Swaps in a minibinder against TsaE

The target is the tRNA threonylcarbamoyladenosine biosynthesis protein TsaE from unclassified Verrucomicrobiota.

Target sequence: MPPDFIPSIFYSSSVEETLAIASKIVKSIAARGIISLEGPLGAGKTHFVKGVARALEIDEEVTSPTFTLLQIYGSENNRLYHFDFYRFHEECEAADLGLEDYFAKNLTIIEWGDKFPSLLPPETIRVIITPLENGVRTITLTSEKKIYAPSCS

Starting binder: QSEEERKARIRFVETLNELLKAGDDDGLEAVLYAAKKDPKKYKKNKTLIELAFRFLKEMREAKQQ

Predicted starting complex, target first:
């Protein structure tokens, strides 16, 4: 079995578990790359982003403003770029932000990234949060391209 | 495109986003009209400027309700 680069499914029954799962995922990808964060309103996407920020040791409060183009957290060594496509109507609106400039940076998270999948590089990690009954969520990871994470003992 | 152009777009996006986060609709409008009057800046950022004008309109509509 090749080294696991990402576990495929997690279960979360609390905000704190969602934060912890997000932190684990960020560490497994070495705090670099592109995450498309998907799921319905209220699924816990913003809590997931807070868990990412915690793993990066970002002290700023992660927020979900009604109108936003891009949120930038942290400093040069722990930078997090946070997009939310919810209010975008056209693919060109997202494309004209120059997403590629951020894809080569530390870590980029795109809420509602599945709205414009053609803009996402194939190495994008899809994180899909699905609410189940009784407050449980599944957090499912998929990628169309194998992401190499070197193992060190 | 060029490194200077890339950095300028990043700074412009950041400026617009800070005004949006603050709910500063008058400041956002001033920045957008200044950018629209500069043909070089407008040509390079037309879609972004139009998106920001749409957000400005929607933000003002939300404040009136």
């Amino acid at each position: 079995m090749p080294p696991d680069f990402i576990p495929s499914i997690f279960y979360s029954s609390s905000v704190e578990e969602t934060l912890a799962i997000a932190s684990k995922i960020v560490k497994s990808i070495a705090a670099r790359g592109i995450i498309s964060l998907e799921g319905p309103l209220g699924a816990g996407k913003t809590h997931f982003v807070k868990g990412v920020a915690r793993a990066l040791e970002i002290d700023e409060e992660v927020t979900s403003p009604t109108f936003t183009l891009l949120q930038i957290y942290g400093s040069e060594n722990n930078r997090l770029y946070h997009f939310d496509f919810y209010r975008f109507h056209e693919e060109c609106e997202a494309a004209d932000l120059g997403l590629e400039d951020y894809f080569a940076k530390n870590l980029t998270i795109i809420e509602w990234g599945d709205k414009f999948p053609s803009l996402l590089p194939p190495e994008t990690i899809r994180v899909i949060i699905t609410p189940l009954e009784n407050g449980v969520r599944t957090i499912t990871l998929t990628s169309e391209k194998k992401i190499y994470a070197p193992s060190c003992s | 495109q060029s490194e200077e152009e890339r950095k300028a777009r990043i700074r412009f996006v950041e400026t617009l986003n800070e005004l949006l986060k603050a709910g500063d609709d008058d400041g956002l409008e001033a920045v957008l009209y200044a950018a629209k009057k500069d043909p070089k800046k407008y040509k390079k950022n037309k879609t972004l400027i139009e998106l920001a004008f749409r957000f400005l309109k929607e933000m003002r509509e939300a404040k009136q309700q």

All structures here are models, and every effect on binding is predicted from them rather than measured.

Problem. T47, in the binder's third helix, rests against the target's C92, E93 and D96. What does T47R do?

Solution. It is predicted to boost binding. Arginine still meets those residues and adds a salt bridge to target E90, so a positive charge probably suits this acidic patch. The mutant becomes the working design, the basis for further swaps until something beats it.

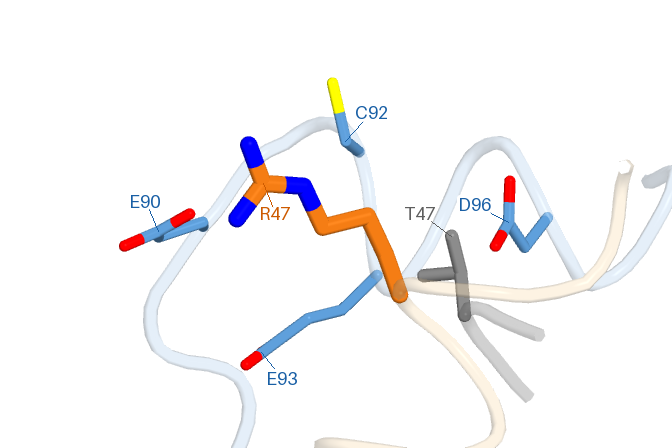
T47R beside target E90, C92, E93 and D96, with the old side chain gray, the new one orange and target residues blue. These views use one predicted model apiece and draw its polar contacts as dashes; only those that persist from model to model count as bonds in the text.

Problem. Binder A62, late in helix 3, has no steady contact with the target. How does A62F compare?

Solution. The mutant outperforms the working design in silico and replaces it. The new ring reaches target F67, plausibly burying hydrophobic surface that alanine is too short to cover.

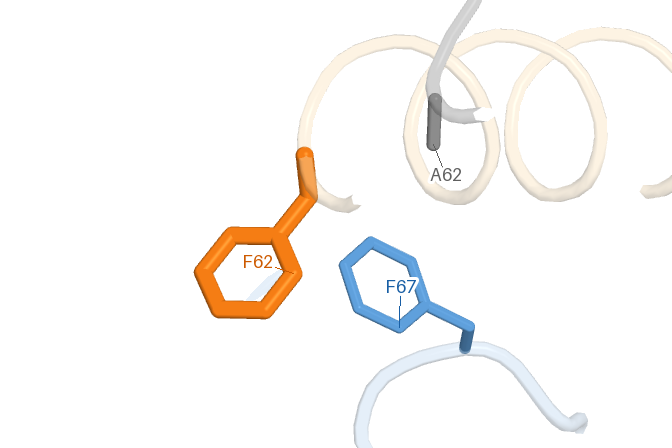
A62F beside target F67, with the old binder laid onto the new pose.

Problem. Binder K46, in helix 3, also lacks a steady target contact. What follows from K46P?

Solution. It scores below the working design and is dropped. Proline makes no steady contact either, so its contacts offer no explanation, though its rigid backbone may disturb the helix next to binder R47.

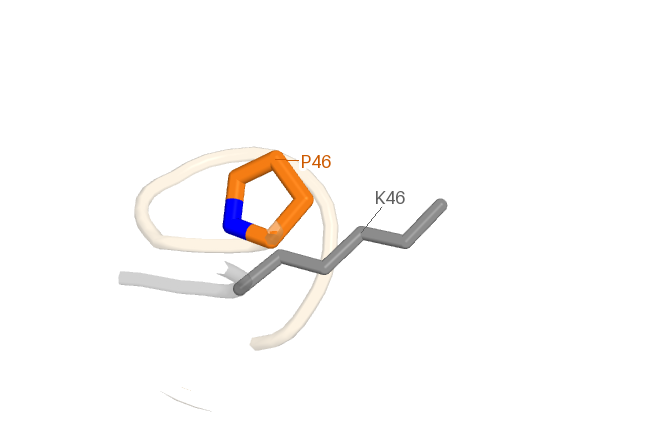
K46P, with no target residue near enough to draw.

Problem. Binder K21, in helix 1, only grazes target T68 and Q71. What is the effect of K21N?

Solution. Predicted binding diminishes, and lysine stays. Asparagine hydrogen-bonds to target T68, Q71 and the L70 backbone, so added hydrogen bonds do not guarantee a gain. They may merely replace bonds to water.

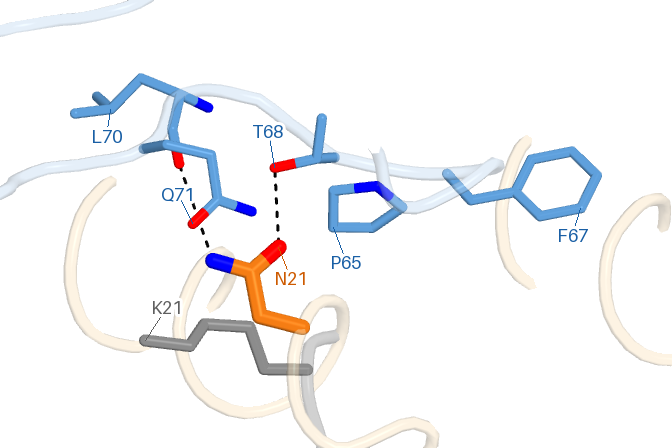
K21N near target T68, L70 and Q71.

Problem. Binder N17, in helix 1, lies against target L69 and L70 and hydrogen-bonds to their backbone. How does N17L fare?

Solution. It underperforms badly in silico. Leucine still touches both residues but cannot make those hydrogen bonds, probably leaving polar backbone groups covered and unpaired.

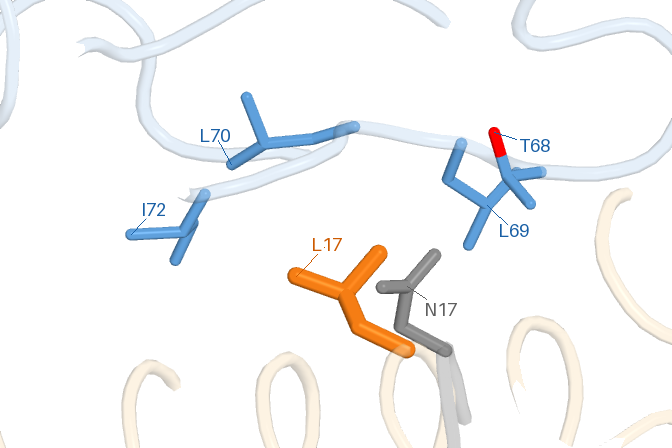
N17L beside target T68, L69, L70 and I72.

Problem. Binder F55, in helix 3, nestles among target F67, T68, L69, R87 and F88. What happens with F55I?

Solution. The mutant scores far below the working design. Isoleucine reaches only target F67, suggesting that the smaller, branched side chain leaves this pocket underfilled.

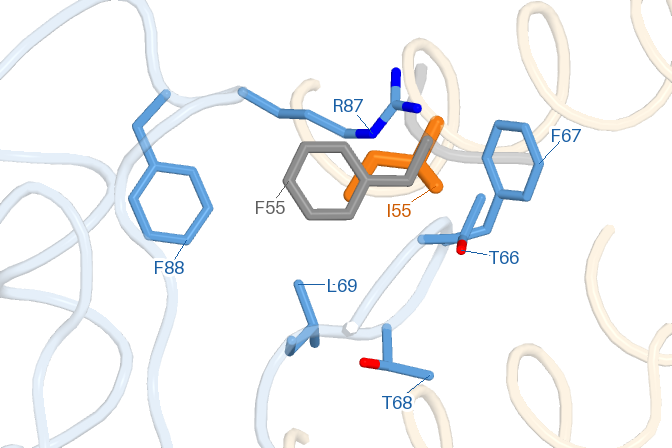
F55I among target F67, T68, L69, R87 and F88.

Problem. Binder V13, in helix 1, touches target L97. What does V13L change?

Solution. It is predicted to diminish binding sharply. Leucine keeps that contact and adds target L69, so its contacts do not explain the drop. The extra bulk may crowd a snug site.

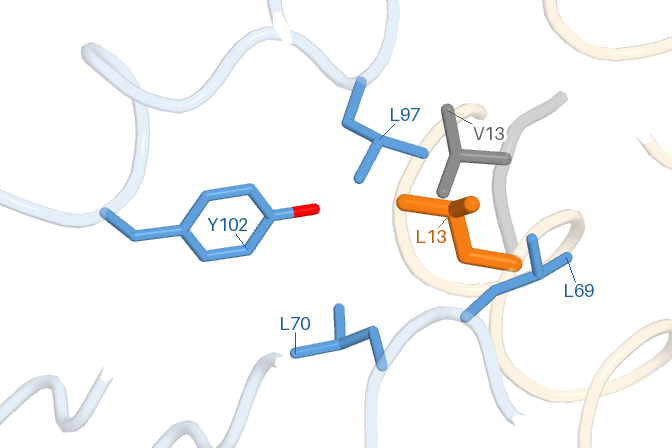
V13L near target L69, L70, L97 and Y102.

Problem. Back at binder F55, in the pocket lined by target F67, L69, R87 and F88, how does F55L do?

Solution. It too falls far below the working design in silico. Leucine retains only target R87. In this design, it apparently cannot span the pocket as the flat ring does.

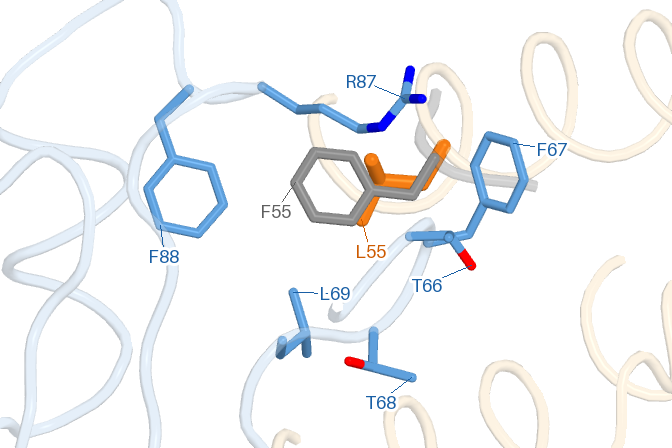
F55L among target F67, T68, L69, R87 and F88.

Problem. Binder K21 sits at the fringe of target T68 and Q71. What comes of K21Q?

Solution. The mutant underperforms in silico, although glutamine hydrogen-bonds to target T68 and the L70 backbone. As with asparagine, the new bonds may not repay the cost of shedding water or losing lysine's charge.

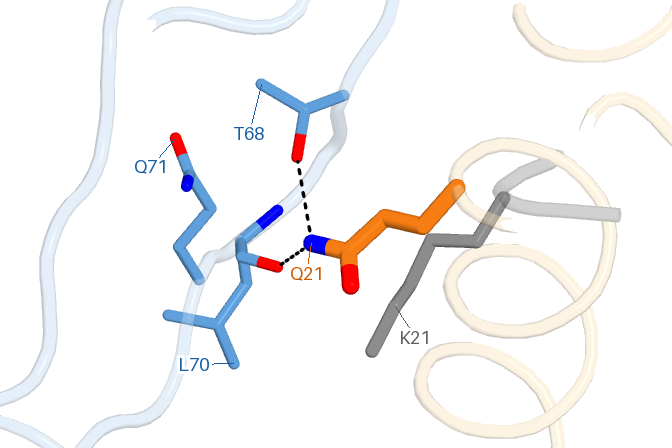
K21Q beside target T68, L70 and Q71.

Problem. Binder L20, in helix 1, touches target T68 and L69. In helix 3, binder L48 meets target D96 and binder M59 meets target F67. What does L20M+L48M+M59R do?

Solution. Together the swaps are predicted to diminish binding. Those contacts all persist, and binder M48 adds target L69, so neither a clear cause nor a single culprit emerges.

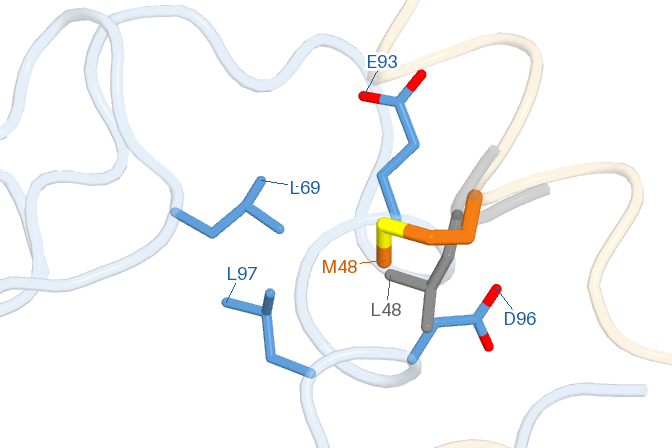
L48M near target L69, E93, D96 and L97.

Problem. Binder R6, in helix 1, forms salt bridges with target E100 and D101. Binder L51, in helix 3, contacts target L69, F88 and E93, while binder M59 touches target F67. How does R6E+L51M+M59F compare?

Solution. It scores far below the working design. Binder E6 puts a negative charge beside target D101, binder M51 loses target L69, and binder F59 keeps target F67. Repulsion is a plausible cause, but the swaps are not separated.

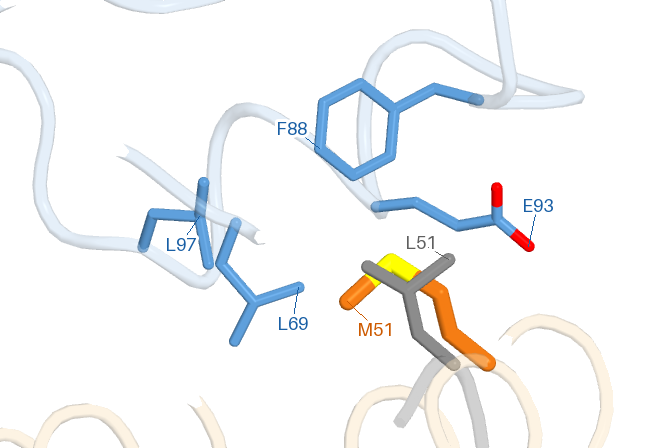
L51M near target L69, F88, E93 and L97.

Problem. Binder E58, in helix 3, leans on target F67 and forms a salt bridge with target R87. What about E58Q?

Solution. Predicted binding diminishes. Glutamine keeps the contact with target F67 but loses the salt bridge, which suggests that the charge matters here.

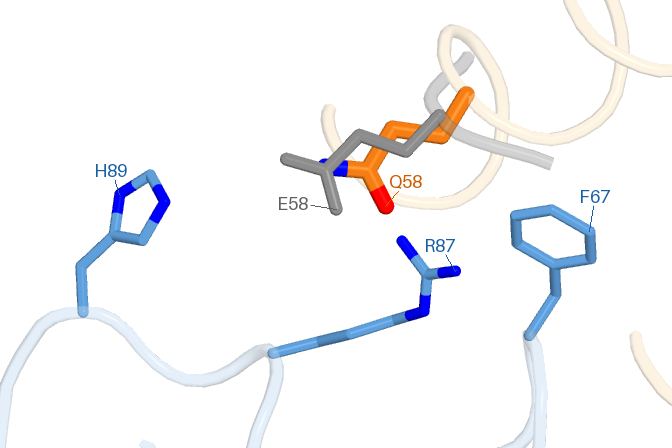
E58Q beside target F67, R87 and H89.

Problem. Binder R54, in helix 3, hydrogen-bonds to the backbone of target R87, touches H89 and forms a salt bridge with E93. What results from R54E?

Solution. The mutant underperforms in silico. Glutamate hydrogen-bonds to target H89 but gives up the backbone bond and the salt bridge, and its charge probably suits the acidic surroundings poorly.

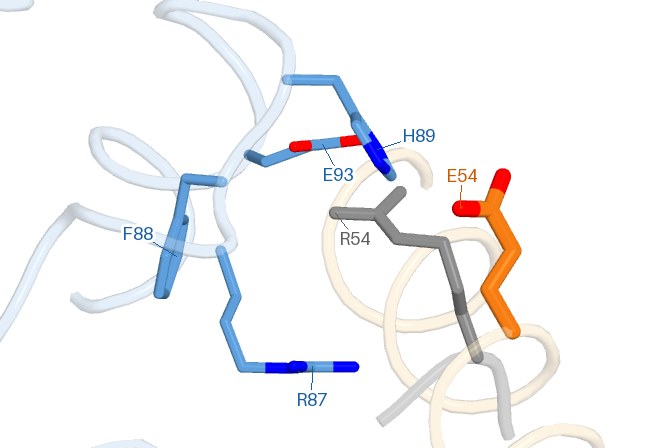
R54E near target R87, F88, H89 and E93.

Problem. Binder R6 pairs with target E100 and D101. How does R6Q fare?

Solution. A large drop in binding is predicted. Neutral glutamine merely brushes target D101. With no like charge introduced, losing the salt bridges appears costly in itself.

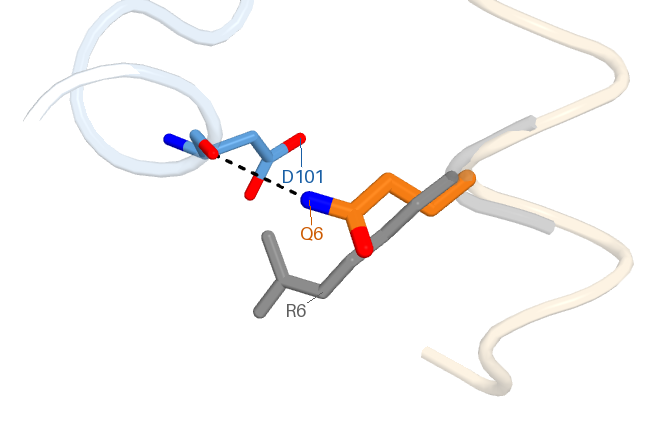
R6Q beside target D101, with the old binder laid onto the new pose.

Problem. Binder L20 lies against target T68 and L69. What does L20W do?

Solution. It scores below the working design. Tryptophan keeps target T68 but trades L69 for Q71, and binder V13 loses target L97. The bulky ring may shift helix 1 away from its hydrophobic partners.

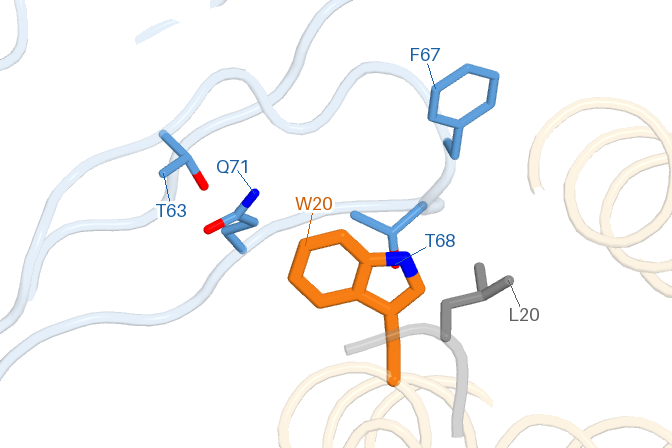
L20W near target T63, F67, T68 and Q71, with the old binder laid onto the new pose.

Problem. Binder F62 rests on target F67. What is the effect of F62E?

Solution. The mutant underperforms by a wide margin in silico. Glutamate still touches target F67, but a charged group is probably a poor substitute for a ring against that hydrophobic face.

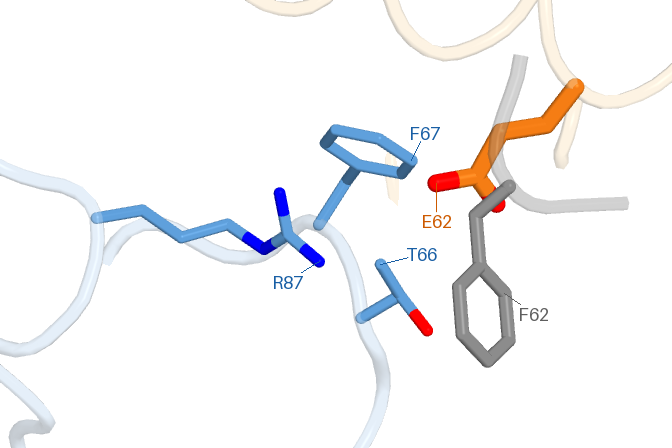
F62E near target T66, F67 and R87.

Problem. Binder E14, in helix 1, skims target I72 and Y102. Binder R54 engages target R87, H89 and E93, and binder F55 fills the pocket by target F67 and F88. How does E14F+R54Q+F55L compare?

Solution. It is predicted to diminish binding greatly. Binder F14 settles against target L70, I72 and Y102, but binder Q54 and L55 hardly reach the target. F55L alone causes a large drop in this design, so the other swaps cannot be judged.

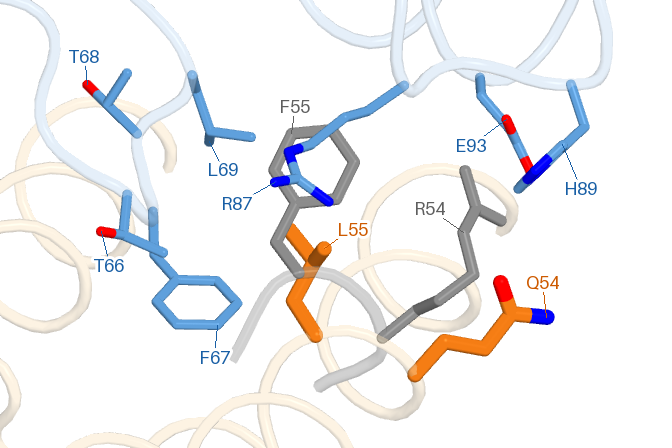
F55L and R54Q near target F67, L69, R87, H89 and E93.

Problem. Binder I10, in helix 1, touches target D101. Binder N17 bonds to the backbone of target L69 and L70, and binder L51 contacts target L69, F88 and E93. What does I10K+N17S+L51V do?

Solution. It outperforms the working design in silico and takes its place. Binder K10 meets target D101 and Y102, bringing positive charge to an acidic region. Binder S17 keeps a hydrogen bond to the target L70 backbone, and binder V51 holds target F88 and E93 while releasing L69. Any of these may contribute, and all are carried forward.

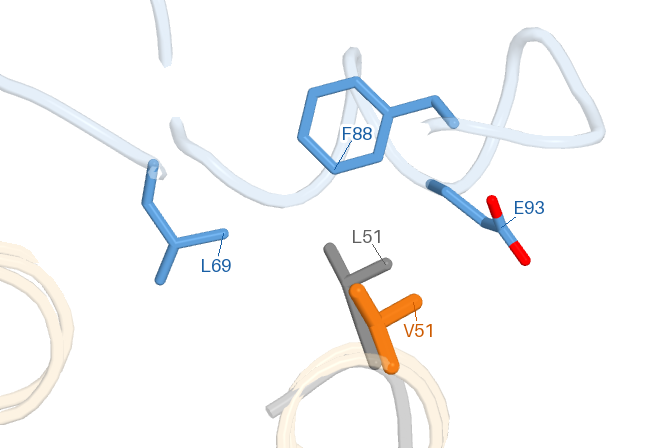
L51V near target L69, F88 and E93.

Problem. In this working design, binder K21 grazes target T63, Q71 and Y73, binder K46 has no steady contact, and binder F55 touches target F67, L69, R87 and F88. What happens with K21N+K46P+F55L?

Solution. The mutant scores about level with the working design, which is retained. Binder N21 touches target P65 and hydrogen-bonds to T68 and the L70 backbone. Binder P46 has no steady partner, and binder L55 keeps target L69 and R87. Each swap alone lowers predicted binding in the earlier design, so their effects seem to depend on the surrounding residues.

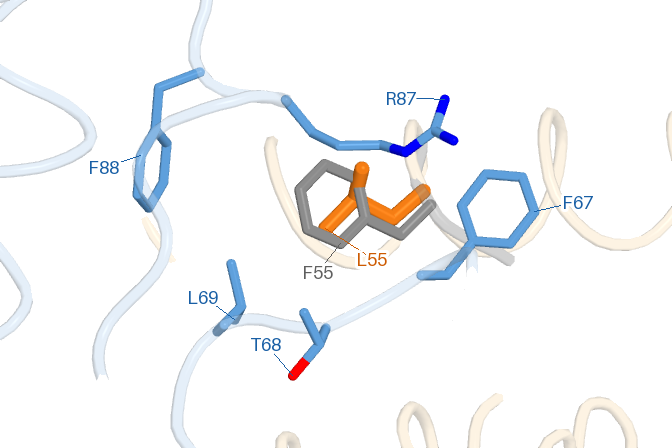
F55L among target F67, T68, L69, R87 and F88.

The best design overall carries I10K+N17S+T47R+L51V+A62F. It scores far above the starting binder, and its interface is predicted with confidence.

Final binder: QSEEERKARKRFVETLSELLKAGDDDGLEAVLYAAKKDPKKYKKNKRLIEVAFRFLKEMREFKQQ

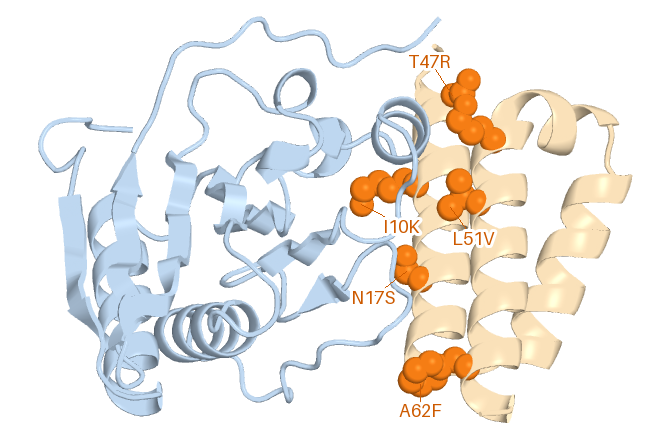
The final complex, with the target pale blue, the binder pale orange and side chains that differ from the start as orange spheres.

The predictions favor a binder whose first and third helices cover the target's hydrophobic F67, L69, F88 and L97 and match the charges around them. They favor arginine at binder positions 6, 47 and 54, facing the target's acidic E93, D96, E100 and D101, and glutamate at binder 58, near target R87. Binder R9 and K10 add positive charge near target D101, though neither is tested alone.

In the hydrophobic center, the models prefer valine at binder 13, leucine at 20 and phenylalanine at 55, although leucine at 55 is tolerated in one combination. Phenylalanine is also preferred at binder 62, even though its contact with target F67 is not steady in the final model. Binder 17 appears to need a small polar side chain that can bond to the target's L70 backbone.

The predictions argue against removing the paired charges, adding bulk at binder 13 or 20, and placing leucine at 17 or glutamate at 62. Proline at binder 46 and amides at 21 bring no predicted gain, even where the amides add hydrogen bonds.